# Designing a nanobody against a PaaI family thioesterase

The target is a PaaI family thioesterase from Roseobacteraceae: MVGYRTEIDTQTGACLVMLELAPQHLNRNGLLHGGIVATLMDVVCGNTASQHFDAALHPPVVTVSLTLSYIAAARSGQVVASATATGGGASLAYVAGELVDGRGQILATATGVFKRIRG

The starting nanobody, numbered sequentially along its chain: DVQLQESGGGSVQAGGSLTLSCTASGLIFSIKAMGWYRQAPGKERELIATITRDDSTNYKDSVQGRFIITRDNTGDNTKSTVTLQMNRLKPEDTAVYYCNTEGRLGFPDTWGQGTRVTVSS

Predicted starting complex, target first:
């Protein structure tokens, strides 16, 4: 269990994913593990894509692609992921994301493409 | 959404002190940083001080050492309050001071209504 929390702005549907770093999130060098970063970014970008398709229904989505750039290391404290839709239509959404520490330092960025699931 | 409530301001003689306060409420975790801008008549609005959730601060050179921005440490997860202690005020500090919250990616910045500060010589 990663232990992140998700907050959603009830008016806009915009999403935050927050994680307080603990030892299970760190690699052998005591740095935030890249896999944990990928998880946070997939969650925040996916929720943002879902809201982009329909803020009221929050339809299910699948990740088509998620490209990450790892910019700075983190060892402790809170990290917060956020994202914004950059484009798309009825079936695909393009999303940009970032992960930031308590100092406001960017730890990672993401670009994602998500597909709305239809029966 | 984030809502701001500002207080403080007024008139003071050169060399005096004033304290500004700004309280953010609502979705406070969407806030990356809080701070103040100021705008003197006929000039562009300029950033003067910021503070992050981990109390990292940044100051414009013209106020460094005279202005102190601090964050409320009394703990209320529903609100975020910052104060700007303005010391050794000069006539060139005369301006309208605007509280600002810098939003995280996907979240808007929020501006206060402005607080007038007048420093007479």
């Amino acid at each position: 269990m990663v232990g992140y929390r998700t907050e959603i702005d009830t008016q806009t549907g915009a999403c935050l994913v927050m994680l307080e770093l603990a030892p299970q999130h760190l690699n052998r060098n005591g740095l935030l593990h890249g896999g944990i970063v990928a998880t946070l970014m997939d969650v925040v970008c996916g929720n943002t894509a879902s809201q982009h398709f329909d803020a009221a229904l929050h339809p299910p989505v699948v990740t088509v692609s998620l490209t990450l750039s790892y910019i700075a290391a983190a060892r402790s404290g809170q990290v917060v992921a956020s994202a914004t839709a950059t484009g798309g239509g009825a079936s695909l959404a393009y999303v940009a994301g970032e992960l930031v520490d308590g100092r406001g330092q960017i730890l990672a960025t993401a670009t994602g493409v998500f597909k709305r699931i239809r029966g | 959404d984030v809502q701001l409530q500002e207080s403080g301001g007024g008139s003071v003689q050169a060399g005096g002190s004033l304290t500004l306060s700004c309280t953010a409420s609502g979705l406070i975790f969407s806030i990356k940083a809080m701070g103040w801008y100021r705008q003197a008549p006929g000039k562009e609005r300029e950033l003067i001080a910021t503070i992050t959730r981990d109390d990292s601060t940044n100051y414009k050179d013209s106020v460094q050492g005279r202005f102190i921005i601090t964050r409320d440490n009394t703990g209320d997860n529903t609100k975020s309050t910052v104060t700007l202690q303005m010391n050794r005020l000069k006539p060139e500090d005369t301006a309208v001071y605007y509280c600002n919250t810098e939003g995280r990616l996907g979240f808007p910045d929020t501006w206060g209504q402005g607080t007038r500060v007048t420093v007479s010589s």

All structures and binding effects described here are predicted by computer, and none has been measured.

1. What happens with Phe29→Tyr + Thr52→Tyr, when the binder's Phe29 in CDR1 rests on target Met18 and its Thr52 in CDR2 on target Arg103? Predicted affinity is much higher, and this becomes the best design so far. Both tyrosines keep the same partners, so the contacts do not explain the gain, and neither mutation can be credited alone.

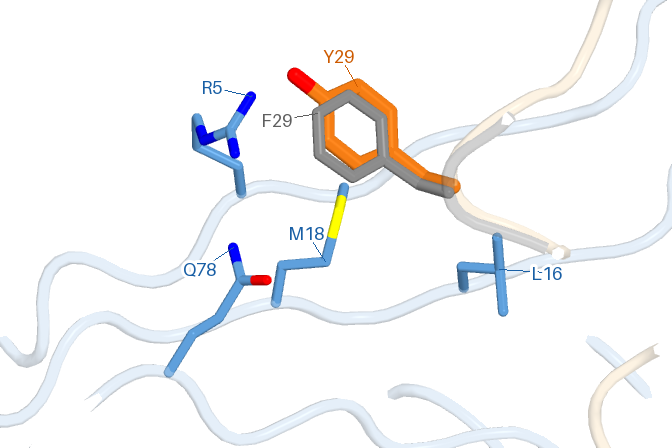
Phe29→Tyr near target Leu16 and Met18, with the old side chain gray, the new one orange and target residues blue. The close-ups each come from a single predicted structure, whose polar contacts are dashed; the discussion ignores those that don't recur across predictions.

2. How does Arg53→Ser + Asp54→Arg + Leu105→Met fare on that design? The binder's Arg53 and Asp54 form backbone hydrogen bonds with target Gly102, while Leu105 in CDR3 lies against target Ala83, Thr84, Gly97 and Glu98. The modelled interaction gets far weaker, and the candidate is dropped. No reliable pose emerges, though an arginine at 54 might be repelled by target Arg103.

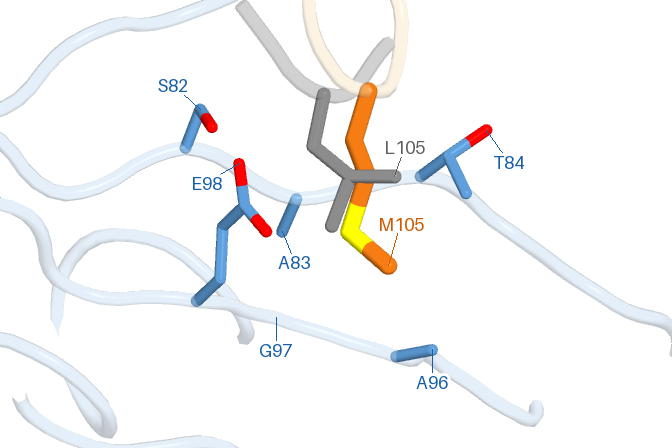
Leu105→Met beside target Ala83, Thr84 and Glu98.

3. What about Arg53→Ser + Ser56→Glu + Gly106→Thr, where the old residues respectively bond to target Gly102, bond to target Arg103 and graze target Ala83 and Thr84? This is expected to be a much weaker binder and is set aside. Its placement is uncertain; perhaps CDR3 needs glycine's flexibility, but any of the mutations could be responsible.

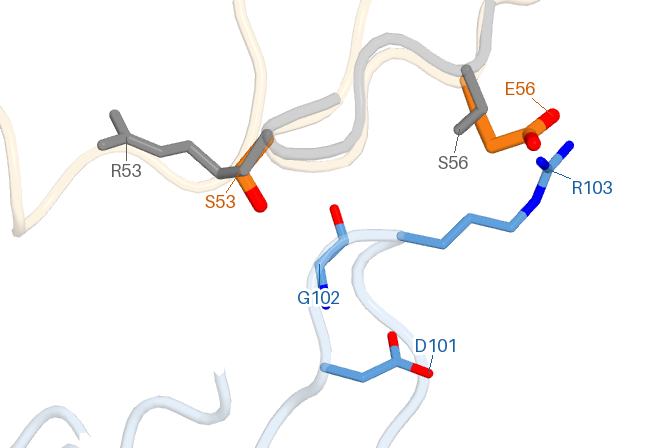
Arg53→Ser + Ser56→Glu, laid onto the earlier design's pose near target Gly102 and Arg103.

4. The binder's Arg53 contacts target Gly102, and its Arg104 leans on target Val80, so what follows from Arg53→Phe + Arg104→Lys? Predicted affinity is much lower, and both arginines stay. Phe53 touches target Gly102 and Arg103, and Lys104 reaches target Val80 and Val100. However, binder Asp54 loses its backbone bond to target Gly102, which may outweigh the added packing.

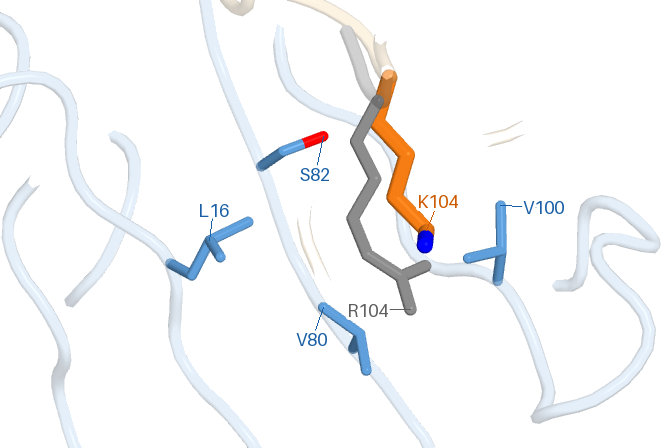
Arg104→Lys among target Leu16, Val80 and Val100.

5. What does Ser30→Ala + Lys32→Ser do in CDR1, where Ser30 only brushes target Leu16 and Lys32 rests on target Gly104? The modelled interaction gets much weaker, so neither is kept. Ala30 remains marginal, while Ser32 has no steady partner, suggesting that serine is too short to reach the target loop.

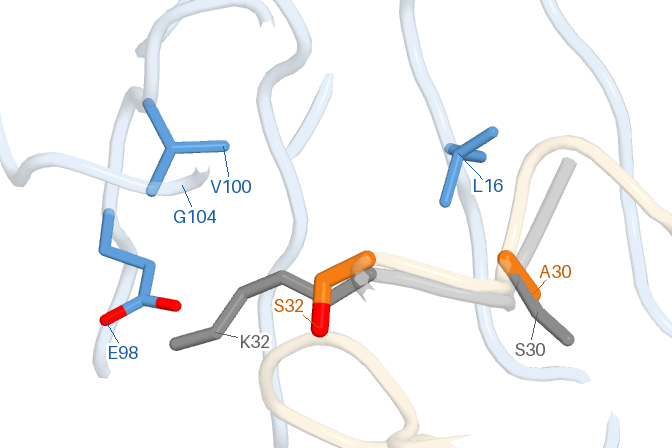
Ser30→Ala + Lys32→Ser with target Leu16, Glu98 and Gly104.

6. And Leu105→Arg alone, replacing a residue that covers target Ala83, Thr84, Gly97 and Glu98 and bonds through its backbone to target Ser82? Predicted affinity is far lower, and leucine stays. With no dependable pose, contacts cannot say why this particular design takes the longer, charged side chain so poorly.

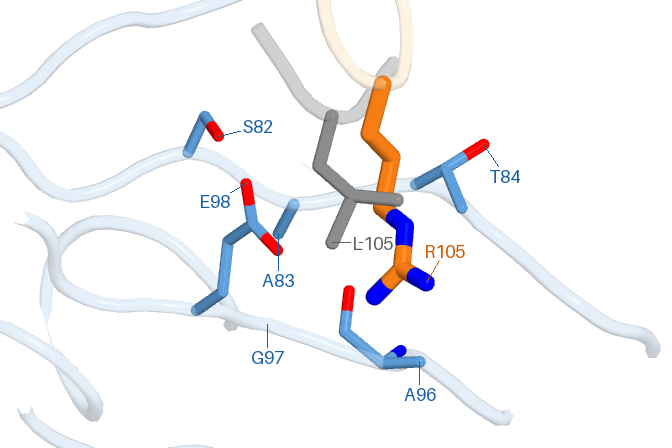
Leu105→Arg near target Ser82, Thr84 and Glu98.

7. What comes of Lys32→Pro + Arg104→Tyr, which changes the binder's contacts with target Gly104 and Val80? A much weaker binder is expected, and the candidate is discarded. The complex cannot be modelled with confidence. Proline may distort CDR1, but its effect cannot be separated from the tyrosine's.

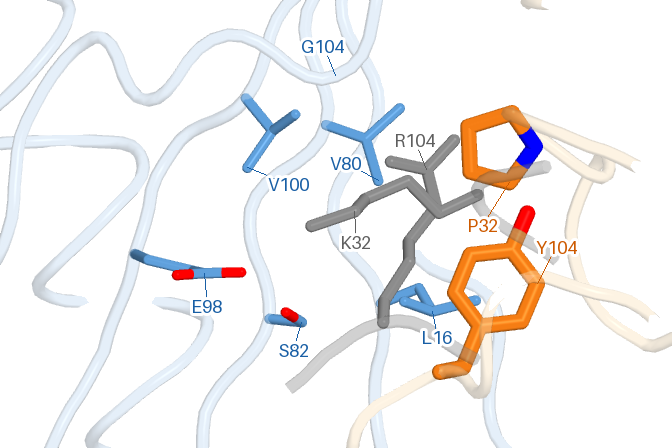
Lys32→Pro + Arg104→Tyr, laid onto the earlier design's pose by target Val80, Val100 and Gly104.

8. What if the only mutation is Arg104→Phe, at the CDR3 position lying on target Val80? Predicted affinity is higher, making this the best design so far. Phe104 spans target Leu16, Val80 and Val100, a hydrophobic strand surface that probably suits a nonpolar ring better than a charge. Meanwhile, binder Tyr29 shifts from target Met18 to Glu7 and Leu16, and binder Arg53 gains a hydrogen bond to target Gln78.

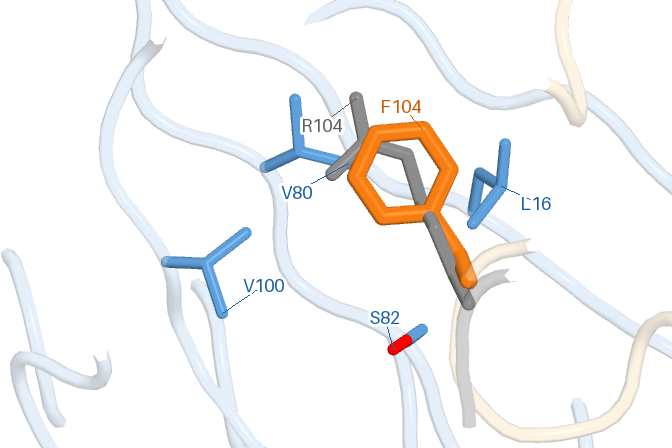
Arg104→Phe among target Leu16, Val80 and Val100.

9. With binder Tyr29 now on target Glu7 and Leu16, and binder Asp54 against target Gly102 and Arg103, where does Tyr29→Lys + Asp54→Gln lead? The modelled interaction gets far weaker, and the pair is rejected. No trustworthy pose is found. Losing aromatic packing, or a negative charge near target Arg103, could each contribute.

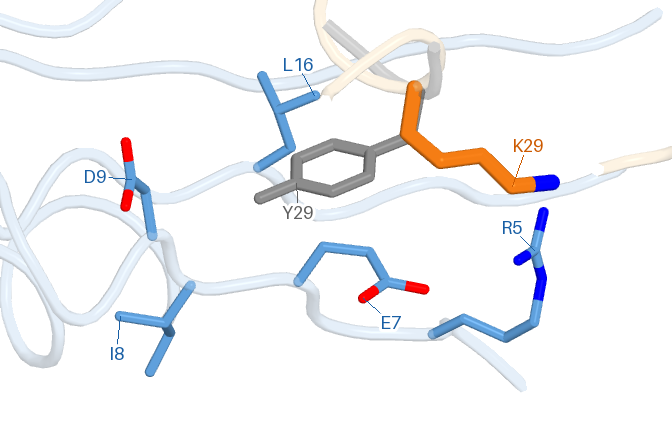
Tyr29→Lys, laid onto the earlier design's pose near target Glu7, Asp9 and Leu16.

10. How about Tyr52→Leu + Arg53→Ser + Leu105→His, replacing residues that respectively meet target Arg103, bond to target Gln78 and Gly102, and cover the strands around target Thr84? Predicted affinity is much lower, so none is retained. The binding geometry is unresolved. Every candidate lacking Arg53 has done poorly, which hints that it matters, though it never changes alone.

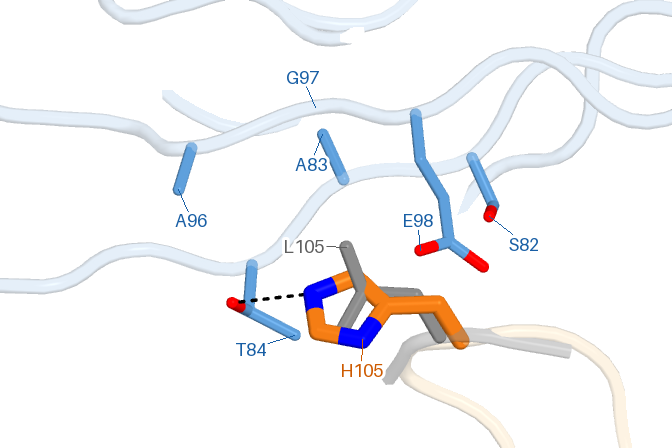
Leu105→His beside target Ser82, Thr84 and Glu98.

11. What is the effect of Lys32→Arg + Gly106→Ser, given that binder Lys32 meets target Gly104 and binder Gly106 skims target Ala14, Ala83 and Thr84? The candidate is expected to be a much weaker binder and is left behind. Arg32 and Ser106 hydrogen-bond to the backbones of target Gly104 and Ala83 respectively, but binder Leu105 loses its packing against target Thr84. The new bonds may come at the expense of loop fit.

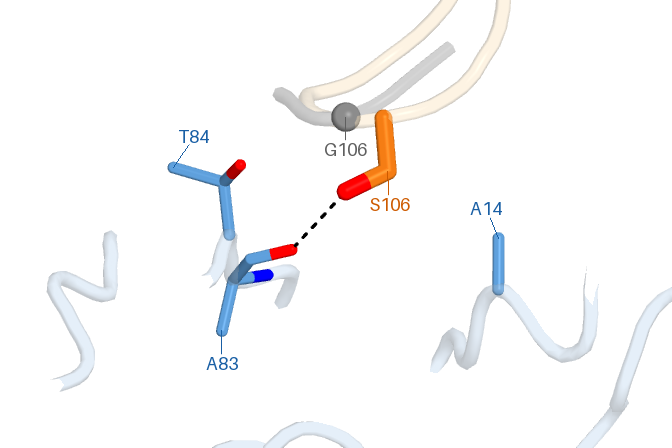
Gly106→Ser next to target Ala14, Ala83 and Thr84.

12. What does Thr57→Asp bring to a CDR2 position that hardly reaches target Arg103? Predicted affinity is about the same, and threonine stays. Asp57 forms a backbone hydrogen bond to that arginine but no salt bridge; at the interface's edge, such a bond may offer little over water.

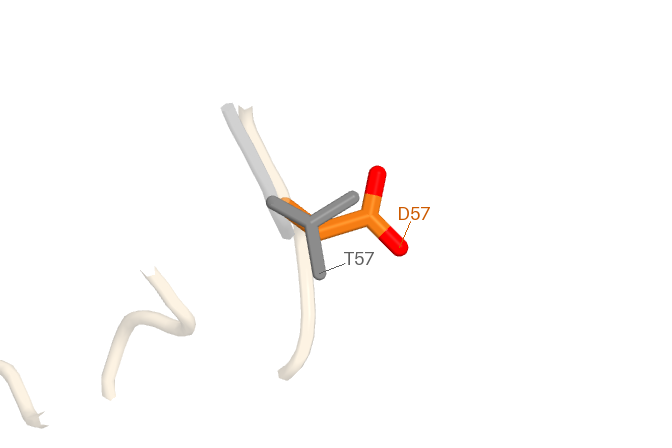
Thr57→Asp, with no target residue close enough to be drawn.

13. How does Tyr29→Trp + Asn58→Trp + Leu105→Arg turn out? Binder Tyr29 touches target Glu7 and Leu16, Asn58 grazes target Arg103, and Leu105 sits over target Ser82 to Thr84, Gly97 and Glu98. The modelled interaction gets stronger, and this becomes the best design so far. Trp29 extends its packing to target Ile8 and Asp9, while Trp58 remains peripheral. Arg105 hydrogen-bonds to target Thr84 and the Ala96 backbone, and forms a salt bridge with target Glu98. The same arginine fared badly in candidate 6, so its value seems to depend on its company, perhaps Phe104 or Trp29.

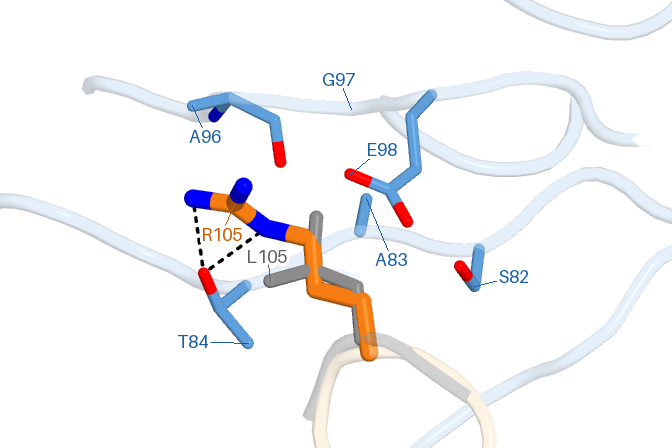
Leu105→Arg with target Thr84, Ala96 and Glu98.

14. What happens to CDR3 with Arg105→Lys + Gly106→Pro + Phe107→Trp, when Arg105 pairs with target Glu98, Gly106 brushes target Ala14 and Thr84, and Phe107 covers target Ala14, Cys15 and Leu16? Predicted affinity is lower, and the loop stays as it was. Pro106 meets target Ala14 and Trp107 adds a hydrogen bond to target Asp9, but Lys105 makes only faint contact. Losing arginine's salt bridge and hydrogen bonds probably outweighs those additions.

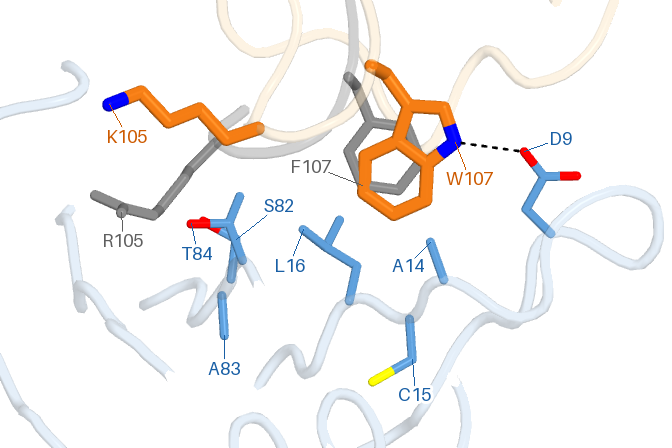
Arg105→Lys + Phe107→Trp near target Asp9, Leu16 and Thr84.

15. Where does Leu27→His + Ser56→Ala + Phe104→Leu take the design? Binder Leu27 rests on target Asp9, Ser56 bonds to target Arg103, and Phe104 fills the hydrophobic patch. A weaker binder is expected, so these are not adopted. His27 gains a hydrogen bond to target Asp9, and Ala56 trades its bond for packing, while binder Asp54 forms a salt bridge with target Arg103. Leu104 keeps target Leu16 but loses Val80 and Val100, suggesting that it is too small for the patch.

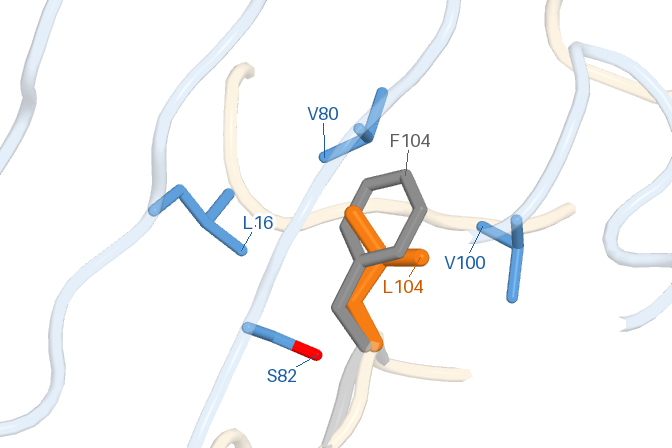
Phe104→Leu among target Leu16, Val80 and Val100.

16. What of Leu27→Thr + Trp29→His + Arg105→Leu, which alters CDR1's packing along target Glu7 to Asp9 and Leu16, and CDR3's bonds around target Glu98? The modelled interaction gets weaker, and the candidate is dropped. Thr27 scarcely reaches target Asp9, and His29 keeps only target Glu7. Leu105 regains its backbone bond to target Ser82, and binder Lys32 takes over the salt bridge to target Glu98. Reduced CDR1 packing and the loss of arginine's hydrogen bonds are both plausible causes.

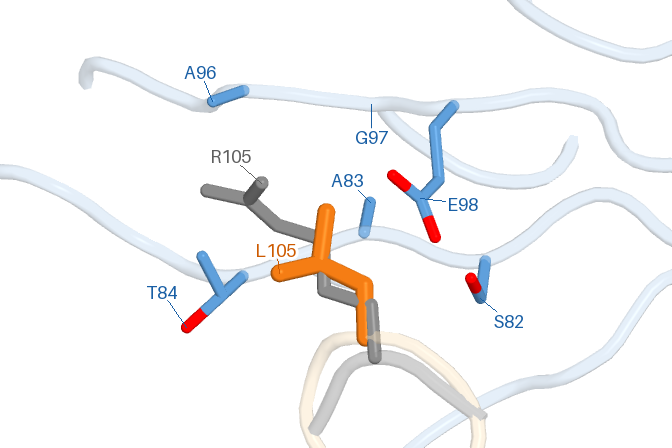
Arg105→Leu beside target Ser82, Thr84 and Glu98.

17. What does Lys32→Glu do where the binder's lysine lies against target Gly104? Predicted affinity is far lower, and lysine stays. No pose can be assigned with confidence, but repulsion from nearby target Glu98 is a reasonable guess. Charge may not be everything, since the candidate with arginine here also did poorly.

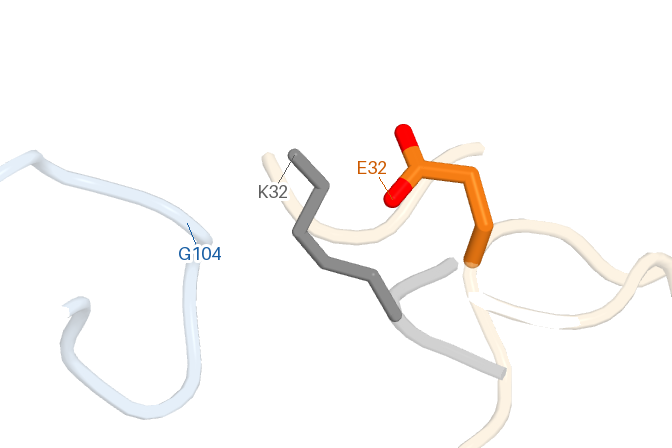
Lys32→Glu next to target Gly104.

The best design overall is candidate 13, which is expected to be a much stronger binder than the start and has a confidently modelled interface. It carries Phe29→Trp + Thr52→Tyr + Asn58→Trp + Arg104→Phe + Leu105→Arg.

Its sequence: DVQLQESGGGSVQAGGSLTLSCTASGLIWSIKAMGWYRQAPGKERELIATIYRDDSTWYKDSVQGRFIITRDNTGDNTKSTVTLQMNRLKPEDTAVYYCNTEGFRGFPDTWGQGTRVTVSS

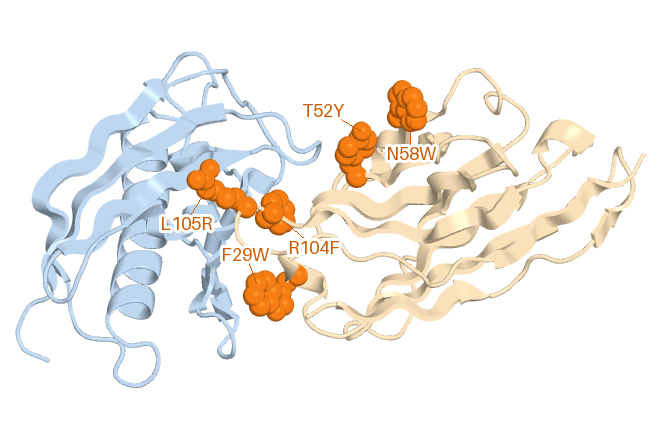
The whole final complex, with the target pale blue, the binder pale orange and side chains that differ from the start as orange spheres.

What, then, does this target want from a binder? In CDR3, the predictions favor phenylalanine at 104 over target Leu16, Val80 and Val100, the only gain traced to a single mutation. They also favor keeping Gly106 and Phe107, and placing arginine at 105 to reach target Glu98, although that arginine succeeds only alongside Phe104, Trp29 and Trp58.

In CDR1, they favor a large aromatic at 29 along target Glu7 to Asp9, with Leu27 and Lys32 retained. In CDR2, they favor Tyr52 against target Arg103, with Arg53 and Asp54 holding the backbone of target Gly102. Most of these preferences rest on combined mutations and are tentative. The predictions argue against a negative charge at 32, smaller side chains at 29 and 104, and new hydrogen bonds gained at the cost of existing packing.